# Nanobody substitutions against a bacterial DUF2442 protein

The target is a bacterial DUF2442 domain-containing protein, possibly a single domain of it.

Target sequence: MNYLPQVVEAHHISGFIVSTRFDDGTEKCIDISQWFKGPVFAPLKDLKLFKKLFVEAGTLAWPNGVDIAPEALYAAREATKKRHNKPSQRTRPKAARR

Its binding site combines helices and loops, with aromatic and aliphatic side chains alongside acidic ones. The binder is a 117-residue nanobody.

Starting sequence: EVQLVESGGGLVQPGRSLTLSCAASGSVFSSYAMGWYRQAPGKQRELVAAILGGITDYADSVKGRFTISRDNAKNSIYLQMNSLRPEDTALYYCARIFLGSPDAAYWGQGTQVTVSS

Predicted complex (target, then binder):
Amino acid sequence: MNYLPQVVEAHHISGFIVSTRFDDGTEKCIDISQWFKGPVFAPLKDLKLFKKLFVEAGTLAWPNGVDIAPEALYAAREATKKRHNKPSQRTRPKAARR
Amino acid sequence: EVQLVESGGGLVQPGRSLTLSCAASGSVFSSYAMGWYRQAPGKQRELVAAILGGITDYADSVKGRFTISRDNAKNSIYLQMNSLRPEDTALYYCARIFLGSPDAAYWGQGTQVTVSS
């Protein structure tokens, strides 16, 4: 019993901001650095490693074995308060037609 | 389902050492970030040590005293705790490390470490 959406697509945007799309169609830009607490996650502050993010088992994961609970992503406050001017057709399915 | 069983805790005098062990069920262990957390009475749970893809990291309060290691053949991780201090007294948990939530349902029962003279 869970209606928690799962991540189906994710893309690095800039810094530690990641665009995510969930299986319910929700899309969010999320600043992952909000969860970088203490020295344990310091390797993710290396952008070479951070940019290697991928989707696995319905959530974001990194090659070093870190992953994140998809409910944390879904509940997270959207990071971007201003336009980021990203191309919409690259990360967006076609609009539903009627 | 993953089960985590911690062991090796006890009552020790300051300056002594303990080794904690955590055995995990299943074959999932080698692919995940794992770590040790601790919770002292009245305090929030804190991540003490982590191991991920051969990389280790430590909370500042334990650097130089604690060492995490992994034995993938035994599906186990260990925490070698040297130069123990009274402030290391806590319930120690093995856990799979998730970014964003240390309170995942994958906590073991914990093993108590008490450092007291």
């Amino acid at each position: 019993m869970n209606y928690l959406p799962q991540v189906v697509e994710a893309h690095h945007i800039s810094g530690f901001i990641v665009s995510t799309r969930f299986d319910d169609g929700t899309e969010k830009c999320i600043d992952i650095s909000q969860w970088f607490k203490g020295p344990v996650f310091a390797p993710l502050k290396d952008l070479k490693l951070f940019k290697k993010l991928f989707v696995e088992a319905g959530t974001l994961a990194w090659p070093n074995g870190v992953d994140i609970a998809p409910e944390a992503l879904y509940a997270a406050r959207e990071a971007t308060k201003k336009r980021h001017n990203k191309p919409s057709q690259r990360t967006r399915p076609k609009a539903a037609r009627r | 389902e993953v089960q985590l069983v911690e062991s090796g805790g006890g009552l020790v005098q300051p300056g002594r050492s303990l080794t904690l062990s955590c055995a995990a069920s299943g074959s999932v262990f080698s692919s995940y970030a794992m770590g040790w957390y601790r919770q002292a009475p009245g305090k929030q749970r804190e991540l003490v040590a982590a191991i991920l893809g051969g990389i280790t990291d430590y909370a500042d309060s334990v650097k130089g005293r604690f060492t995490i290691s992994r034995d993938n053949a035994k599906n186990s991780i260990y925490l070698q705790m040297n130069s123990l201090r009274p402030e290391d007294t806590a319930l120690y948990y093995c856990a799979r490390i998730f970014l964003g939530s240390p309170d995942a349902a994958y906590w073991g029962q914990g093993t108590q470490v008490t450092v007291s003279s």

Numbering runs sequentially along each chain, not by an antibody scheme. All structures and binding outcomes here are computed predictions, and none comes from an experiment.

At the start, the binder's CDR2 loop lies against target P39, V40 and P43. In its CDR3 loop, R96 forms a salt bridge with target D67, while L99 sits among target W35, F36, F41, W62, V66 and I68. Each variant is made from the reference, the best design so far, and compared with it.

## Y58V and L99W

What happens when the binder takes Y58V in CDR2 and L99W in CDR3?

Predicted binding is reduced. Y58 has no steady target contact, whereas L99 occupies a hydrophobic pocket and makes a backbone hydrogen bond with target D67. The variant cannot be placed reliably on the target. Tryptophan may be too bulky for the pocket, though the two substitutions are not tested separately.

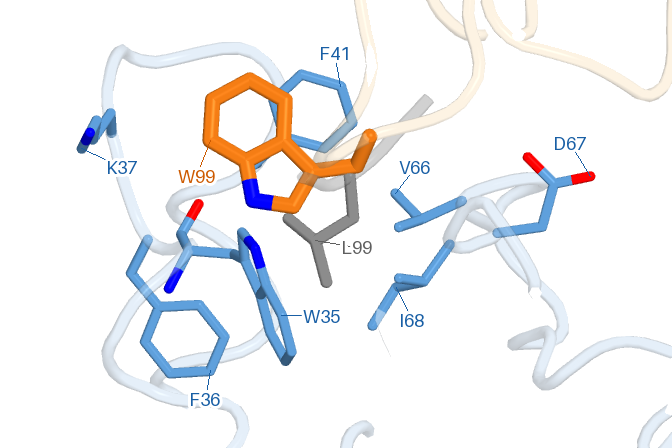
Binder L99W, with the old side chain gray, the new one orange and target residues, including W35, F41 and I68, blue. Throughout, dashed lines are the polar contacts of just the one model drawn; the text counts only contacts that most of the models share.

## I97M and L99N

How does the CDR3 pair I97M and L99N compare with the reference?

It ranks worse. Binder I97 and L99 both rest against target F41 in the reference, and the contacts of their replacements are uncertain. A polar asparagine plausibly suits the oily pocket poorly, but methionine may share the blame.

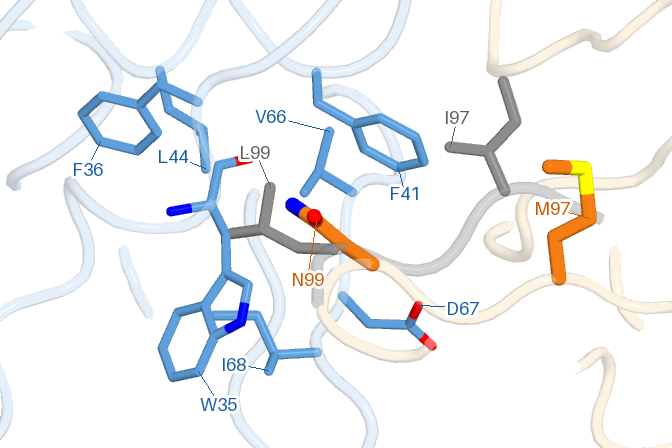
Binder L99N and I97M near target F36, F41, L44 and V66.

## A33V

Does A33V in CDR1 help or hurt?

It is expected to help. Alanine only grazes target G65, while valine reaches target V40 and V66. Its extra methyl groups probably fill space beside these nonpolar side chains. A33V is carried forward.

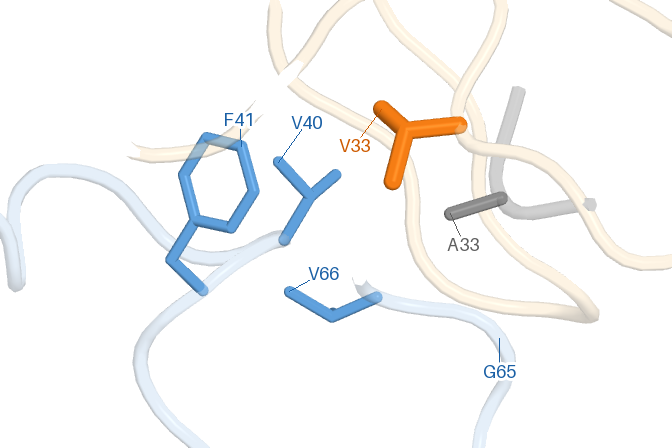
Binder A33V with target V40, F41, G65 and V66.

## G100V

What does G100V in CDR3 do?

Predicted affinity falls sharply. The glycine lightly brushes target W35, I68 and A72, and with valine no dependable binding arrangement emerges. Glycine takes little room and permits unusual backbone angles, and either property could matter next to binder L99.

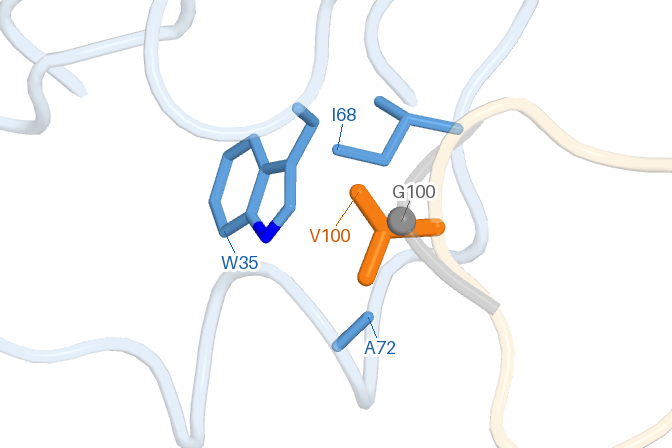
Binder G100V beside target W35, I68 and A72.

## G100F

How does an aromatic ring fare at the same position, in G100F?

This variant ranks far worse. Target W35, I68 and A72, which glycine skims, might seem good partners for phenylalanine, yet the modelled complex is too uncertain to interpret. Nearby hydrophobic residues do not guarantee room for a ring.

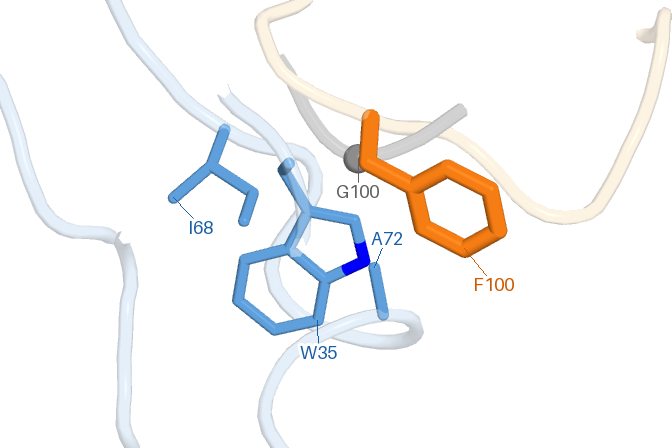
Binder G100F beside target W35, I68 and A72.

## I97W and L99F

What follows from making two CDR3 residues aromatic, with I97W and L99F?

Predicted binding is greatly reduced. In the reference, I97 has only glancing contact with target F41 and D67, while L99 fills the pocket and hydrogen bonds to the backbone of target D67 and A69. The variant has no trustworthy placement. Crowding is a reasonable guess, from either ring or both.

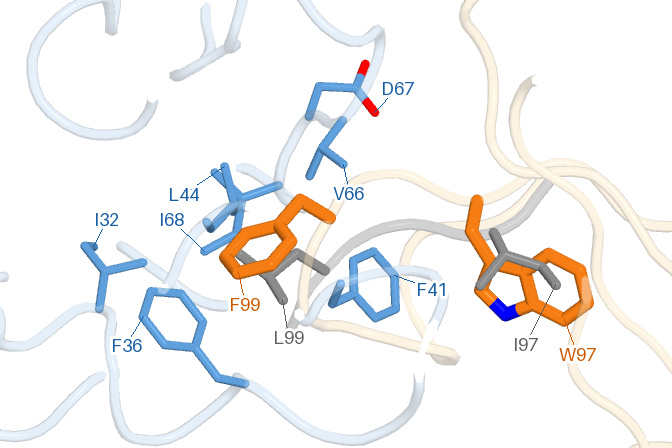
Binder L99F and I97W, laid onto the earlier design's pose, near target F36, F41, V66 and I68.

## L99Q

What is the effect of L99Q alone?

Predicted affinity is much lower. Leucine nestles among target residues including W35, F41, W62 and I68, and the glutamine variant's position is unresolved. This single substitution isolates the importance of binder position 99. Burying an amide without hydrogen bond partners is costly, which likely explains the loss.

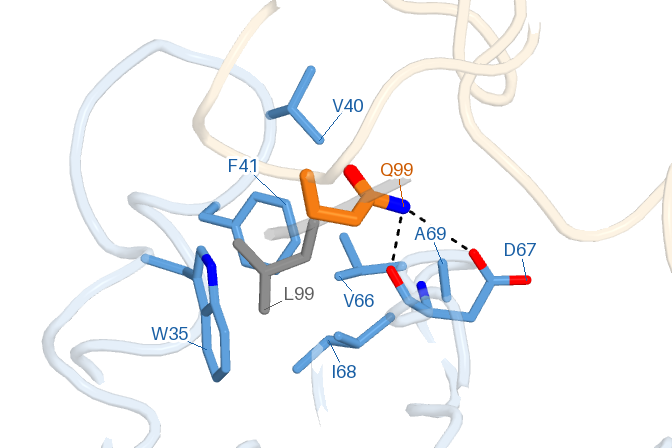
Binder L99Q among target W35, F41, V66 and I68.

## I51L and F98I

Where does a variant with I51L in CDR2 and F98I in CDR3 rank?

It ranks far below the reference. I51 scarcely meets target V40, whereas F98 lies along target D67, I68 and A69. The new contacts cannot be assigned with confidence. Losing the broad ring may remove useful packing, but an effect of I51L cannot be excluded.

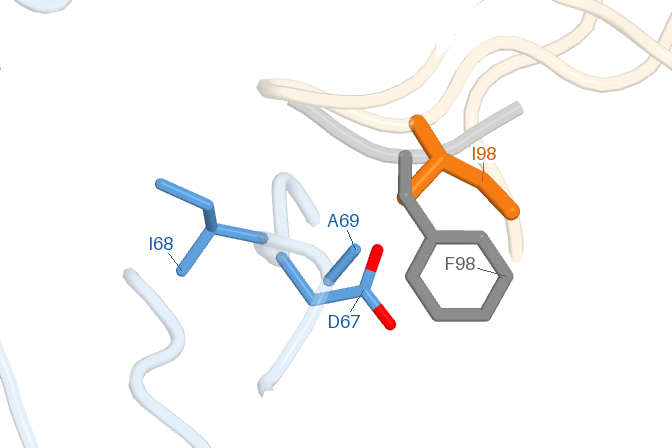
Binder F98I with target D67, I68 and A69.

## G100I

Does predicted affinity rise or fall with G100I in CDR3?

It falls steeply. Glycine sits just within reach of target W35, I68 and A72, and the isoleucine variant finds no convincing fit. Like valine, isoleucine branches close to the backbone, so it may crowd or strain the loop.

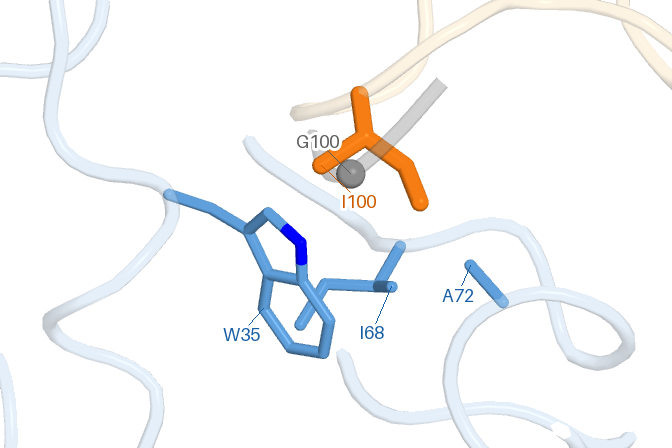
Binder G100I beside target W35, I68 and A72.

## Y32R

What comes of putting a positive charge in CDR1 with Y32R?

Predicted binding is improved. Tyrosine makes only slight contact with target G65. Arginine forms salt bridges with target E56 and D67, rests against D67 and hydrogen bonds to the G65 backbone. Matching this acidic patch probably accounts for the gain, and Y32R joins A33V in the reference.

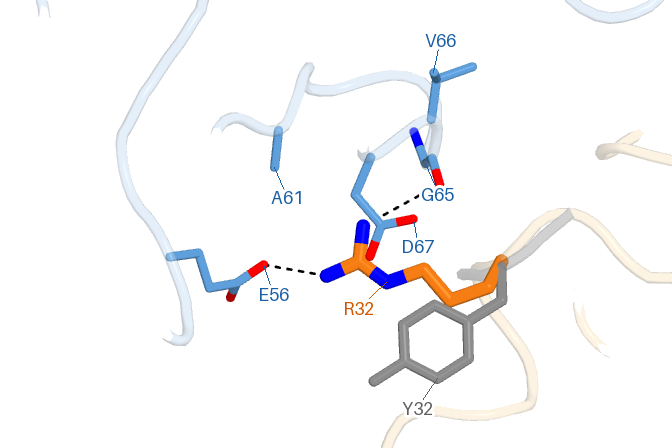
Binder Y32R with target E56, G65 and D67.

## T56P

How does the binder respond to T56P in CDR2?

Its predicted affinity is lower. Threonine brushes target P39 and V40, and proline brushes only P39. Elsewhere, binder I55 loses its packing against target P43, and binder R32 its hydrogen bond to target G65. Proline restricts the backbone, so it may shift the loop and disturb other contacts.

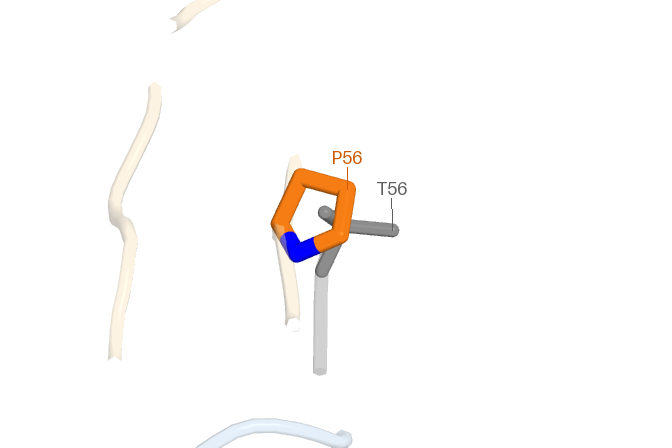
Binder T56P, with no target residue close enough to be drawn.

## V33L

What does a longer side chain do in CDR1, with V33L?

It is expected to hurt. Leucine keeps the contact with target V40 but meets F41 in place of V66, and binder R32 loses its hydrogen bond to target G65. The added length may alter how CDR1 sits on the surface.

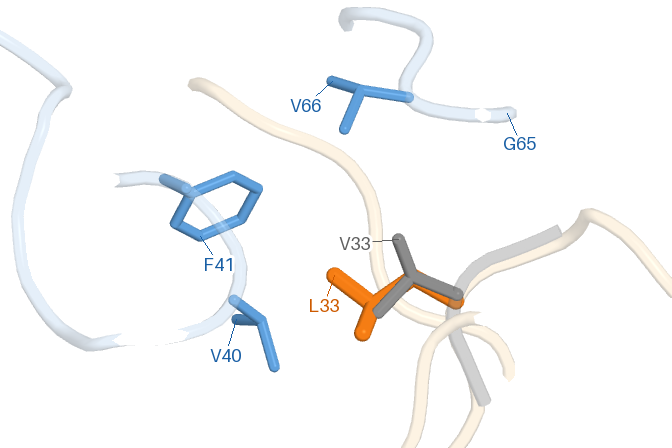
Binder V33L with target V40, F41, G65 and V66.

## I97K and L99K

How do two lysines in CDR3, I97K and L99K, affect predicted binding?

They reduce it severely. The original residues both touch target F41, with L99 also contacting target W35, W62, V66 and I68. No reliable complex is modelled for the variant. Charged groups resist leaving water for such surroundings, a likely cause that cannot be pinned on either lysine alone.

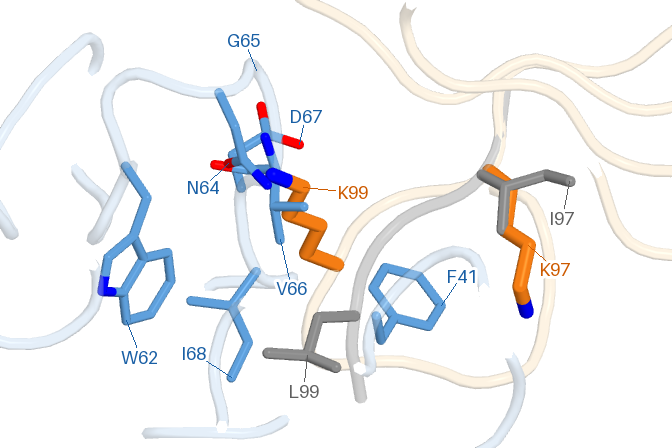
Binder L99K and I97K, laid onto the earlier design's pose, near target F41, W62, V66 and D67.

## G100V alongside R32

How does G100V fare now that the reference carries R32?

It again ranks far worse. Here the contacts can be read: glycine grazes target W35 and A72, while valine presses against both and against I68. However, binder L99 loses its backbone hydrogen bond with target A69, and binder I55 no longer packs against target P43. The local gain appears to come at the expense of the wider fit.

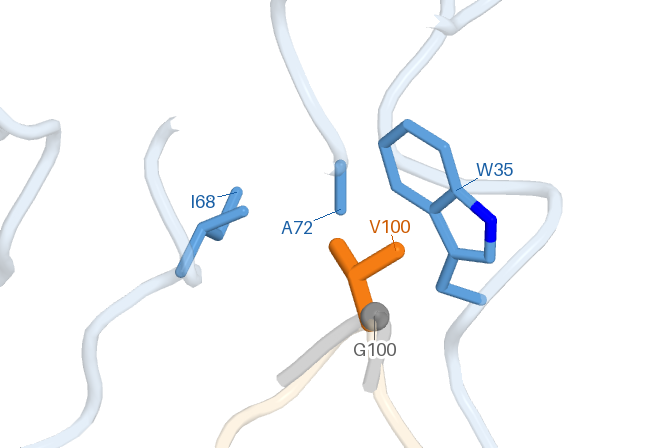
Binder G100V with target W35, I68 and A72.

## L52Y

Is L52Y in CDR2 expected to help or hurt?

It is expected to hurt considerably. Leucine fits against target V40, N64 and G65, and the tyrosine variant's placement is doubtful. A longer, rigid side chain may not fit so close to the target's loops.

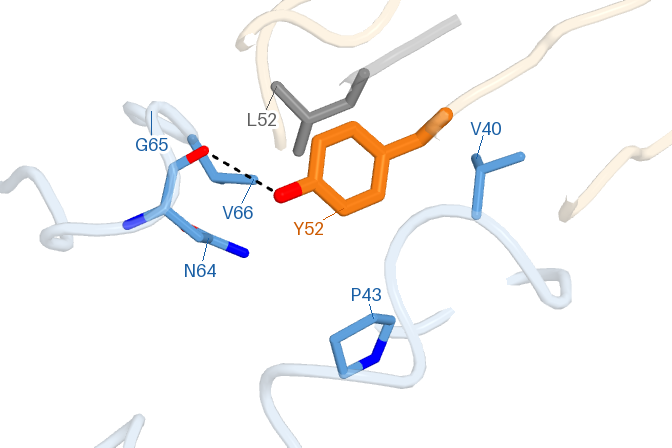
Binder L52Y near target V40, P43, N64 and G65.

## R32K and D57E

What results from two substitutions that preserve charge, R32K in CDR1 and D57E in CDR2?

Predicted affinity rises. Lysine retains the salt bridges with target E56 and D67, though it gives up arginine's G65 hydrogen bond and D67 packing. Aspartate contacts only target P39, whereas the longer glutamate also reaches G38 and hydrogen bonds to the V40 backbone. That reach may explain the gain, but neither substitution is tested alone. Both are carried forward.

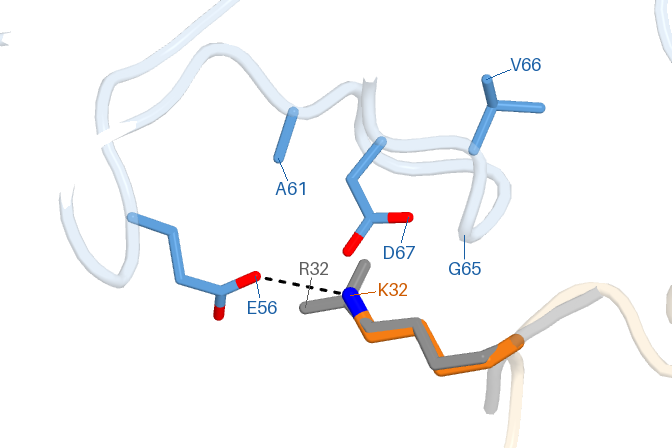
Binder R32K with target E56, G65 and D67.

## V33L alongside K32 and E57

Where does V33L rank with K32 and E57 in the binder?

It ranks worse than the reference. Leucine once more trades target V66 for F41 while keeping V40. This time no contact is lost elsewhere, which suggests that valine's local fit is itself preferable.

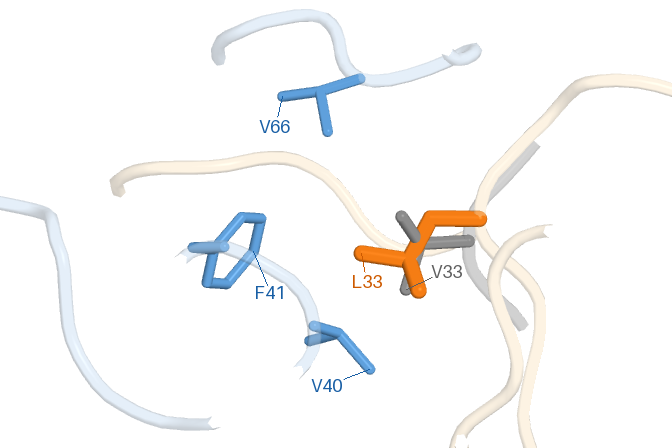
Binder V33L with target V40, F41 and V66.

## E57L

What happens when E57L makes this CDR2 position nonpolar?

Predicted binding is strongly reduced. Leucine lies against target P39 and V40 but lacks glutamate's G38 contact and hydrogen bond to the V40 backbone. Binder I55 also loses its packing with target P39. Despite its nonpolar side chains, this target loop seems to favor a partner for its backbone.

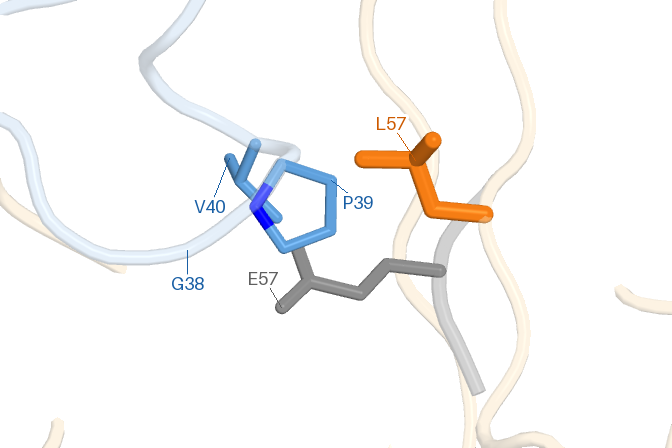
Binder E57L with target G38, P39 and V40.

## What the target wants from a binder

The best design overall carries Y32K, A33V and D57E relative to the start. It ranks far better than the starting design, and its predicted interface is moderately confident.

Final sequence: EVQLVESGGGLVQPGRSLTLSCAASGSVFSSKVMGWYRQAPGKQRELVAAILGGITEYADSVKGRFTISRDNAKNSIYLQMNSLRPEDTALYYCARIFLGSPDAAYWGQGTQVTVSS

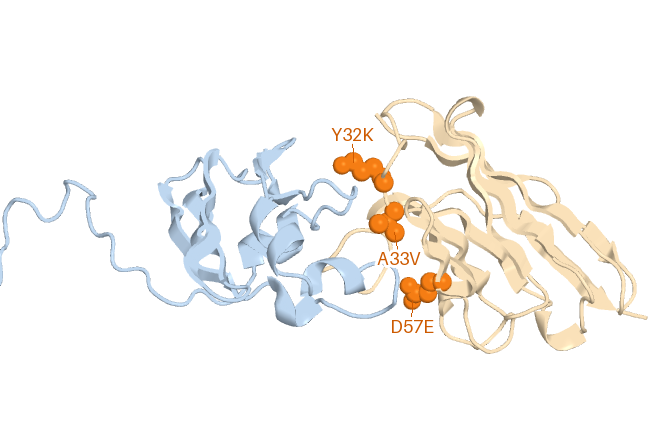
The whole final complex, with the target pale blue, the binder pale orange and side chains that differ from the start as orange spheres.

The predictions favor leucine at binder position 99, seated among target W35, F41, W62, V66 and I68, with backbone hydrogen bonds to target D67 and A69. Beside it, they favor glycine at 100. The best design also keeps F98 along target D67 to A69 and R96 paired with target D67, though neither is varied alone.

In CDR1, they favor lysine or arginine at 32, facing target E56 and D67, and a compact valine at 33, against target V40 and V66. In CDR2, they favor leucine at 52 and glutamate at 57, which reaches the backbone of target V40, while binder I55 covers target P39, V40 and P43.

The predictions argue against branched or bulky residues at binder position 100, proline at 56, tyrosine at 52 and leucine at 33 or 57. At 99, glutamine is disfavored on its own, and asparagine, lysine and aromatic rings all rank worse in the pairs tested. Added hydrophobic contact seems worthwhile only where it preserves the surrounding packing and hydrogen bonds.